Biochemist: Which surface does this nanobody cover on its target, an HTH gntR-type domain-containing protein from Bacillota?

The target is: MQWKLTDDRPIWTQLTEQLTERIVSGVYPLGSRMPSVRDLAAQAGVNPNTMQRALAQLETDGLVATNRTAGRTVTENADAVEHVRLSLAEDKMELYVSGMATLGYTETQAAQMLLNRRKG

The starting nanobody is: QVQLQESGGGLVQPGGSLRLSCAASGFPLSKGNLYWVRQAPEKGLEWVSTIMKRRGKKYYKDSVKGRFTVSRDNAKNTLYLQMNSLKPEDAAQYYCAARLFTGGVYFTYRGQGTQVTVSS

A model of the two together, with the target as the first chain:
């Protein structure tokens, strides 16, 4: 996975999302050691303080834990992964609904439009 | 102007119970994902529980499932953690935290904490 950062949203929120995706996909395996803050910041091309803020949110979310001897590790807790996944999905739904509202659609209309989508 | 204030900590014997409270001001709790995290001496923050803003789905660290119950009272703007069957390893400074997503931007808050001590 490559880092994909844009200037239309706070950088630390994008880092949080992309770190979460790496954990969920297994790029950072459950129970494994995380790369250091410095390595992550260098890889993403961001200030280490910004990466630290994203990692602190992952600790609060329960996706990573800090250990004196092992540094930061990825959780083995399935509920920690699930609640963060659901939170991000809810955020995407909120953005969709509010975006469609600016076009004059109600939430019900926006939902029906998604149901009406078809492949090919 | 957002404030989170924890209370209800104290000294309890193994097997005892405590109810922690987190009073919020400056935002309605219904607008945030709400967390309990804890920190023992010389350890990092450890996620304990989350209650989601939408539908109030609850998540727990494996070691506290069945013993701890997170809840909120939107009318009192207060988050709770009922802790039963307390063990020495539950002793920590407990913090409540909130994560709000508004207009595509995350706002995160954490209280000052309340101490839980478990000893015989």
């Amino acid at each position: 996975m490559q880092w994909k950062l844009t200037d239309d949203r706070p950088i630390w929120t994008q880092l949080t999302e992309q770190l979460t995706e790496r954990i969920v996909s297994g790029v950072y395996p459950l129970g494994s050691r995380m790369p250091s803050v410095r390595d992550l910041a260098a890889q993403a091309g961001v200030n280490p303080n910004t990466m630290q803020r994203a990692l602190a949110q992952l600790e609060t979310d329960g996706l990573v834990a800090t250990n004196r001897t092992a540094g930061r590790t990825v959780t083995e807790n399935a509920d920690a992964v699930e609640h963060v996944r659901l939170s991000l999905a809810e955020d995407k739904m909120e953005l969709y609904v509010s975006g469609m509202a600016t076009l004059g659609y109600t939430e019900t209309q926006a939902a029906q439009m998604l149901l009406n989508r078809r492949k090919g | 102007q957002v404030q989170l204030q924890e209370s209800g900590g104290g000294l309890v014997q193994p097997g005892g119970s405590l109810r922690l409270s987190c009073a919020a001001s400056g935002f309605p709790l219904s607008k945030g994902n709400l967390y309990w995290v804890r920190q023992a001496p010389e350890k990092g923050l450890e996620w304990v529980s989350t209650i989601m803003k939408r539908r109030g789905k609850k998540y727990y660290k494996d070691s506290v499932k069945g013993r701890f119950t997170v809840s909120r009272d939107n009318a009192k703007n207060t988050l709770y953690l009922q802790m039963n069957s307390l063990k020495p390893e539950d002793a920590a400074q407990y913090y409540c935290a909130a994560r709000l997503f508004t207009g595509g931007v995350y706002f995160t808050y954490r209280g000052q904490g309340t101490q839980v001590t478990v000893s015989s």

Structural biologist: It covers a largely helical, acidic surface, including target Thr60 and Asp61, the stretch from Asp79 to Leu95, and a patch around Trp12. Numbering runs sequentially along each chain, not by an antibody scheme. All structures and outcomes here come from computation, not measurement.

Biochemist: With the starting nanobody as the reference, what do Y35L, T50Y and R54Y do?

Structural biologist: Binder Tyr35 and Thr50 hydrogen-bond to target Asp61 and His83 respectively, and Arg54 rests on target Glu90. The variant ranks far lower. It has no reliable pose, so loss of those bonds is only a possible cause.

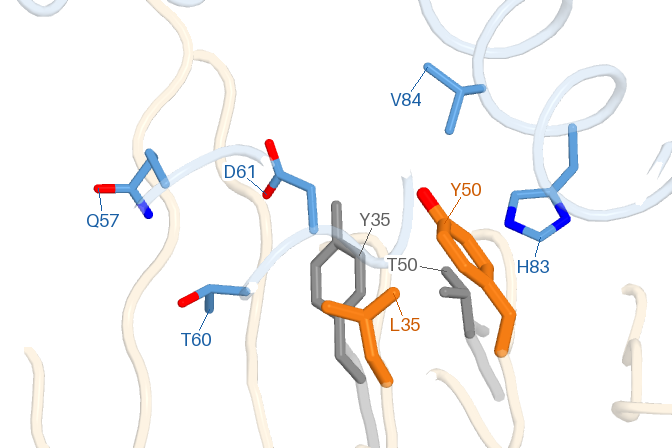
Y35L and T50Y are shown with target Asp61 and His83, with old side chains gray, new ones orange and target residues blue. Throughout, dashed lines are the polar contacts of just the one model drawn; some don't hold up in repeat predictions, and the text doesn't count them.

Biochemist: What about R99S with G104I?

Structural biologist: In CDR3, Arg99 forms a salt bridge with target Asp61, while Gly104 grazes target Pro10 and Leu95. Binding is far less likely, by the model. No dependable pose emerges; lost charge or added bulk could be responsible.

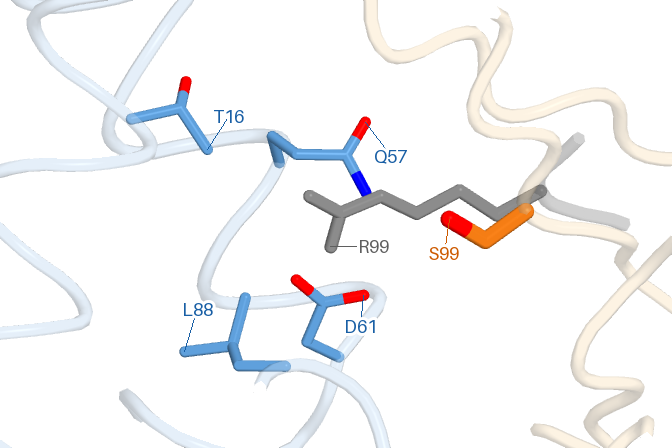
R99S is shown with target Gln57 and Asp61.

Biochemist: And N33D, R54Y and K57E?

Structural biologist: Asn33 hydrogen-bonds to target Ser87, Arg54 meets target Glu90, and Lys57 brushes target Leu86. These replacements are expected to hurt badly. The pose is uncertain, but each makes the binder more negative, which probably suits this acidic helix poorly.

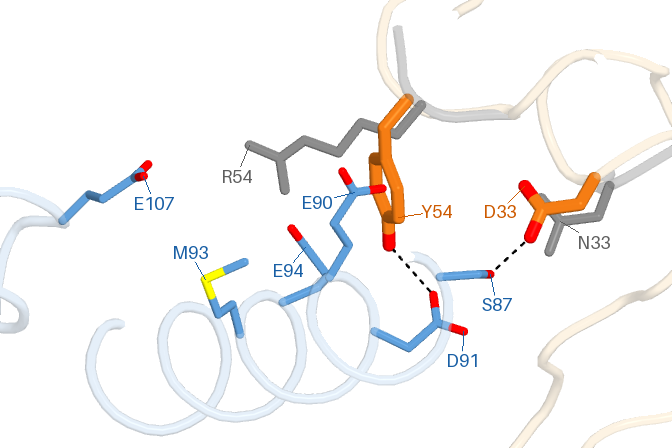
R54Y and N33D are shown with target Ser87, Glu90 and Glu94.

Biochemist: How do N33L, Y106V and T108V fare?

Structural biologist: Asn33 bonds to target Ser87; Tyr106 lies against target Trp12 and Thr13 and hydrogen-bonds to Asp91; Thr108 skims target Trp12 and Gln57. The variant ranks far lower. Its placement is unresolved, though losing hydrogen-bonding side chains may matter.

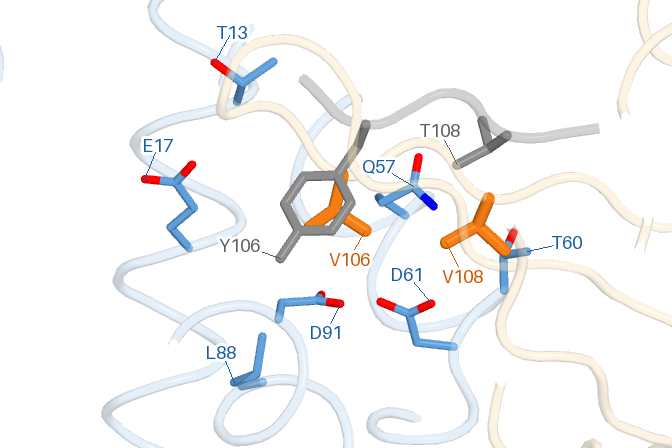
Y106V and T108V are shown with target Thr13, Gln57 and Asp91.

Biochemist: What happens with N33K and V105I?

Structural biologist: Asn33, in CDR1, bonds to target Ser87, and Val105 touches target Pro10. The modelled interaction gets stronger, and this variant becomes the reference. Both new residues keep those partners, and binder Arg54 gains a salt bridge to target Glu94, though Thr50 loses its bond to target His83. Extra positive charge or a larger hydrophobic side chain could explain the gain.

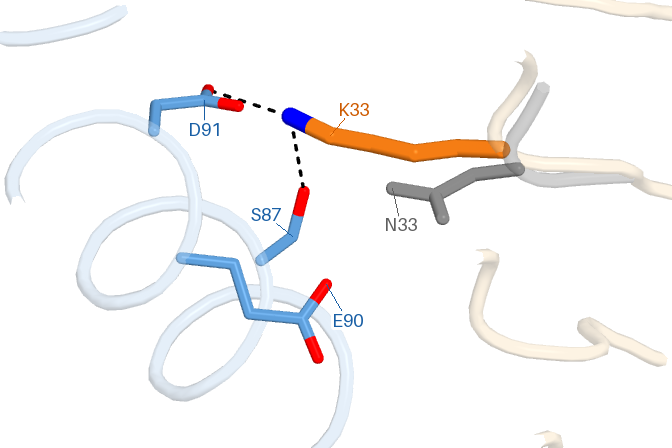
N33K is shown with target Ser87, Glu90 and Asp91.

Biochemist: From there, K53R and Y106A?

Structural biologist: Lys53 now only grazes target Glu90, while Tyr106 contacts target Trp12, Thr13, Glu17 and Asp91. This variant ranks lower. Arg53 forms a salt bridge with target Glu94, but Ala106 has no lasting contact, the pose shifts, and binder Tyr35 leaves target Asp61. Those losses seem to outweigh the new bridge.

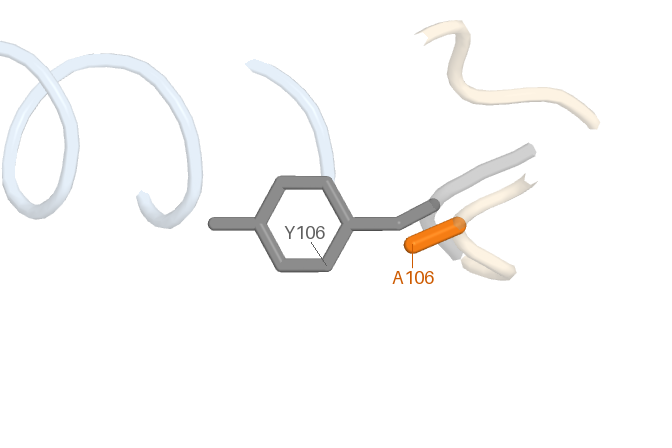
Y106A is shown with the old binder laid onto the new pose.

Biochemist: What of F101T with Y106R?

Structural biologist: Phe101 sits against target Asp91 and Leu95, and Tyr106 has the contacts just described. The modelled interaction gets much weaker. Thr101 hydrogen-bonds to target Asp91 and Arg106 pairs with its charge, yet these links apparently cannot replace the aromatic packing.

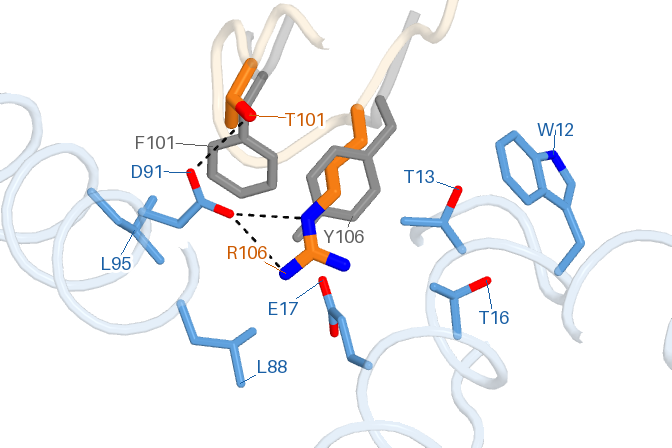
Y106R and F101T are shown with target Glu17, Asp91 and Leu95.

Biochemist: And M52W with Y59R?

Structural biologist: In CDR2, Met52 lies on target Leu86 and Ser87, and Tyr59 on target Asp79, Glu82 and His83. The pair is expected to hurt greatly. There is no trustworthy pose; tryptophan may be too bulky, or arginine a poor substitute for the ring.

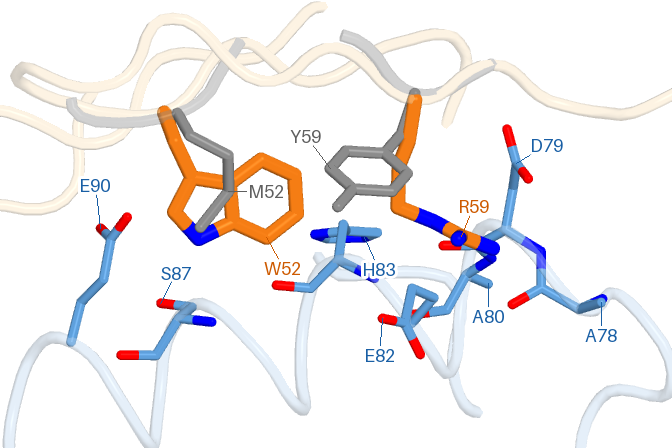
M52W and Y59R are laid onto the earlier pose, with target Asp79, His83 and Ser87.

Biochemist: What do K33D and Y106P do?

Structural biologist: Lys33 bonds to target Ser87, and Tyr106 spans the target's Trp12 patch and Asp91. The variant is more likely to bind, by the model, and becomes the reference. Asp33 keeps the bond despite the like charge of nearby target Glu90, and Pro106 rests on target Thr13. Binder Trp47 and Thr50 gain hydrogen bonds to target His83. Proline may stiffen CDR3 usefully, but neither replacement is isolated.

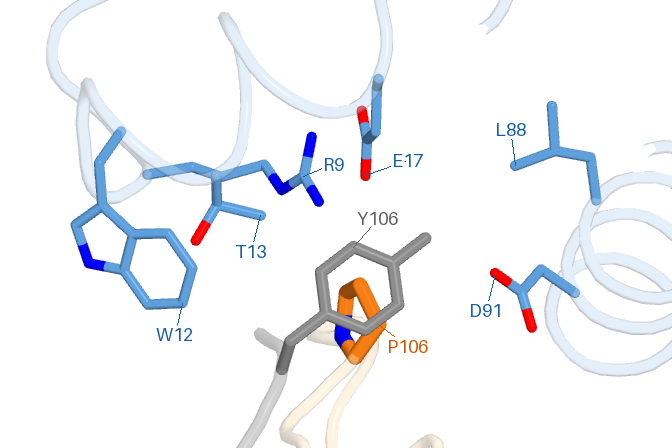
Y106P is shown with target Trp12, Thr13 and Asp91.

Biochemist: How about T50I and R54E?

Structural biologist: Thr50 hydrogen-bonds to target His83, and Arg54 leans on target Glu90. This ranks far lower. No clear pose results, but isoleucine cannot make that bond, and glutamate may be repelled by the acidic helix.

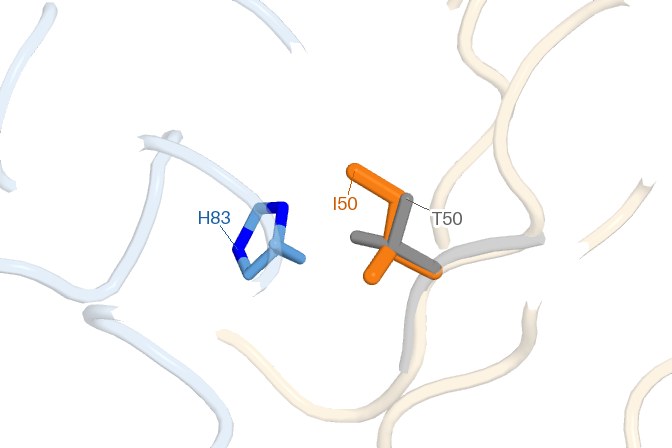
T50I is laid onto the earlier pose, with target His83.

Biochemist: And Y59R with F101N?

Structural biologist: Tyr59 covers target Asp79, Glu82 and His83, while Phe101 covers target Asp91, Glu94 and Leu95. Binding becomes much less likely, by the model. The pose is unsettled, plausibly because rings at both ends of that stretch are gone.

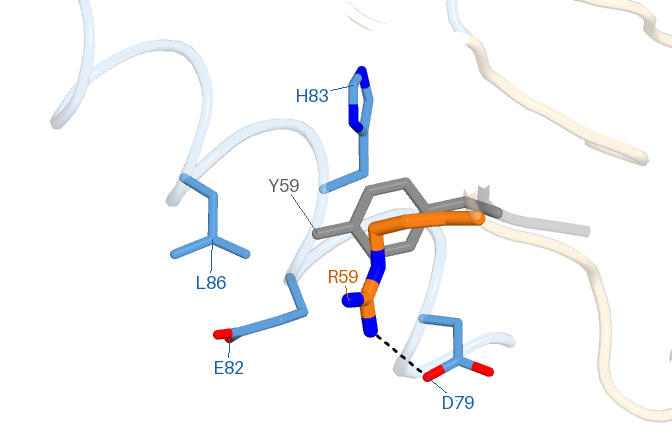
Y59R is shown with target Asp79, Glu82 and His83.

Biochemist: What about R55G, P106A and F107T?

Structural biologist: Arg55 has no stable partner, Pro106 touches target Thr13, and Phe107 lies against target Trp12. The modelled interaction gets weaker. Ala106 just brushes target Asp91, and Gly55 and Thr107 hold no contact, so lost hydrophobic packing at binder position 107 is a plausible cause.

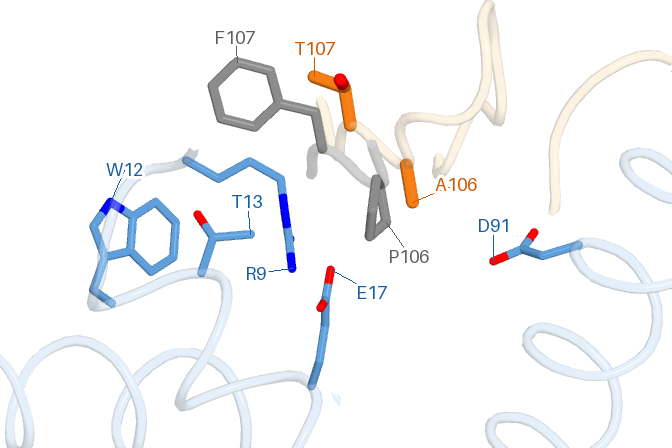
P106A and F107T are shown with target Trp12, Thr13 and Asp91.

Biochemist: And R55G with P106S?

Structural biologist: Again, Arg55 is unengaged and Pro106 touches target Thr13. The variant ranks about the same, and the reference stays. Gly55 has no partner, and Ser106 only skims the target. Neither old side chain seems essential, which points further toward F107T in the previous variant.

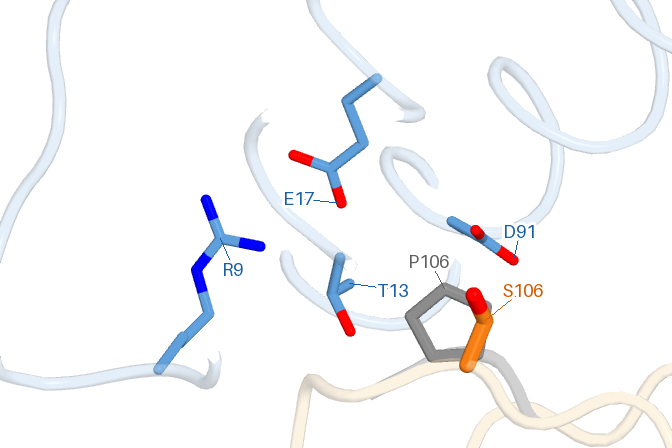
P106S is shown with target Thr13 and Asp91.

Biochemist: What comes of M52S, R99N and F101K?

Structural biologist: Met52 contacts target His83, Leu86 and Ser87; Arg99 now forms its salt bridge with target Asp91, which Phe101 also touches. The set is expected to hurt severely. Without a reliable pose, I can only infer that lost packing and charge pairing matter.

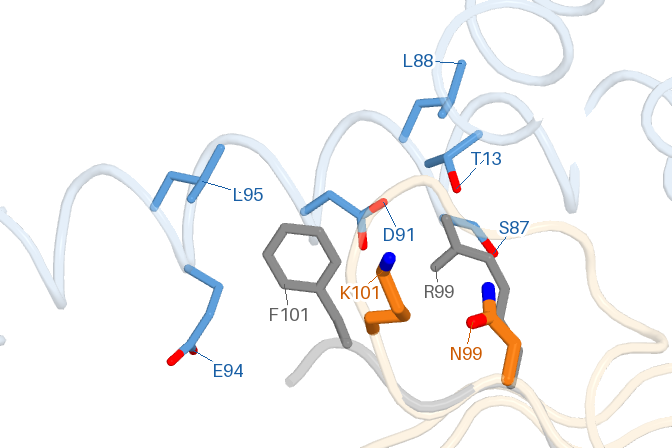
F101K and R99N are laid onto the earlier pose, with target Asp91, Glu94 and Leu95.

Biochemist: How does Y59H with F101N fare?

Structural biologist: Tyr59 lies over target Asp79, Glu82 and His83, and Phe101 over target Asp91, Glu94 and Leu95. The variant ranks far lower. His59 retains only target His83, and Asn101 scarcely reaches target Asp91, suggesting that smaller, polar side chains cover too little.

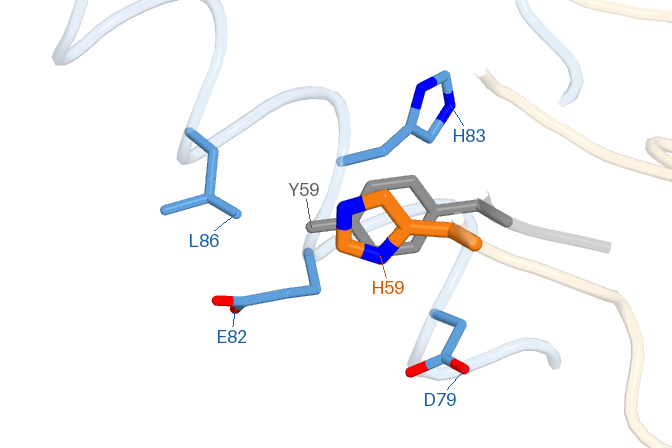
Y59H is shown with target Asp79, Glu82 and His83.

Biochemist: And R54N with R99Q?

Structural biologist: Arg54 meets target Glu90, and Arg99 pairs with target Asp91. By the model, this variant is far less likely to bind. Its pose is undetermined, but removing positive charges facing acidic residues is a likely cause.

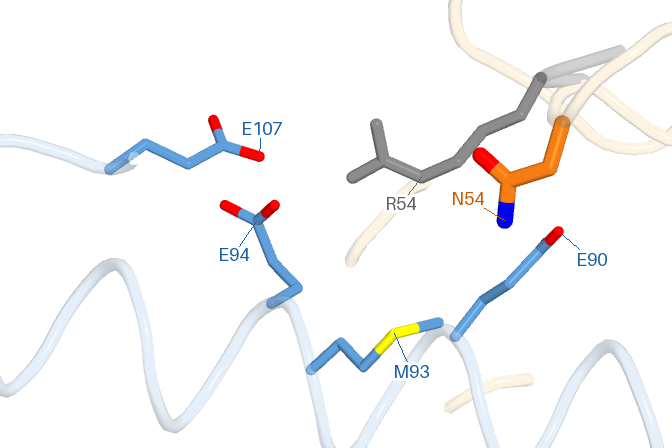
R54N is laid onto the earlier pose, with target Glu90 and Glu94.

Biochemist: What do K53R, P106A and F107I do?

Structural biologist: Lys53 grazes target Glu90, Pro106 touches target Thr13, and Phe107 rests on target Trp12. The variant ranks higher and becomes the reference. Arg53 forms salt bridges with target Asp91 and Glu94 and hydrogen-bonds to the backbone of target Ser87. The Ala106 backbone bonds to target Gln57, and Ile107 keeps contact with target Trp12. Arginine's network may help, but Arg53 and Ala106 also appear together in a lower-ranking variant, so context seems to matter.

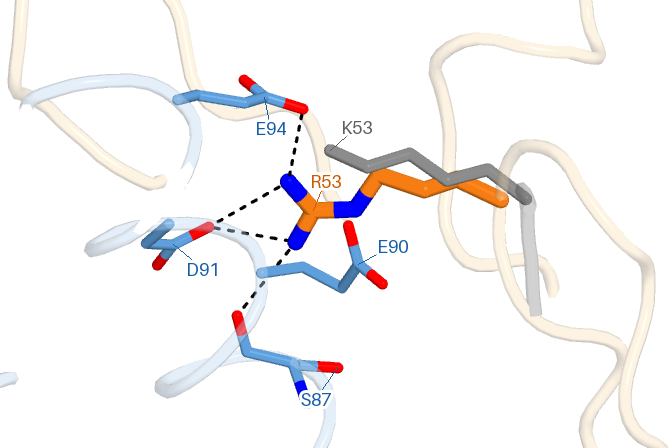
K53R is shown with target Ser87, Glu90, Asp91 and Glu94.

Biochemist: Which design is best overall?

Structural biologist: That last variant, which ranks far higher than the start and carries N33D, K53R, V105I, Y106A and F107I: QVQLQESGGGLVQPGGSLRLSCAASGFPLSKGDLYWVRQAPEKGLEWVSTIMRRRGKKYYKDSVKGRFTVSRDNAKNTLYLQMNSLKPEDAAQYYCAARLFTGGIAITYRGQGTQVTVSS

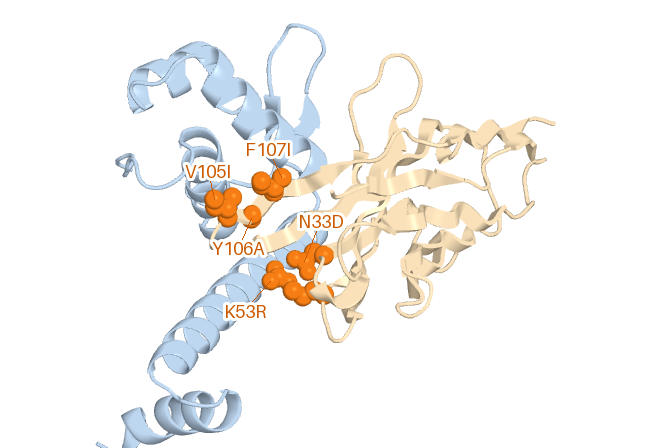
The final complex is shown with the target pale blue, the binder pale orange and side chains that differ from the start as orange spheres.

Biochemist: So what does this target want from a binder?

Structural biologist: The predictions favor broad packing along the target's Asp79 to Leu95 stretch, from binder aromatics Trp47, Tyr59 and Phe101 and the flexible Met52. They favor arginines at binder positions 53 and 99 facing that stretch's acidic side chains, and hydrogen bonds from binder positions 33, 35 and 50 to target Ser87, Asp61 and His83 respectively. Binder position 107 appears to need a hydrophobic side chain against target Trp12, while 106 can accept small residues.

They disfavor trading the rings at binder positions 59 and 101 for smaller or charged side chains, and every variant lacking binder Arg54 or Arg99 ranks far lower. Because the replacements always come in groups, each of these preferences remains an inference.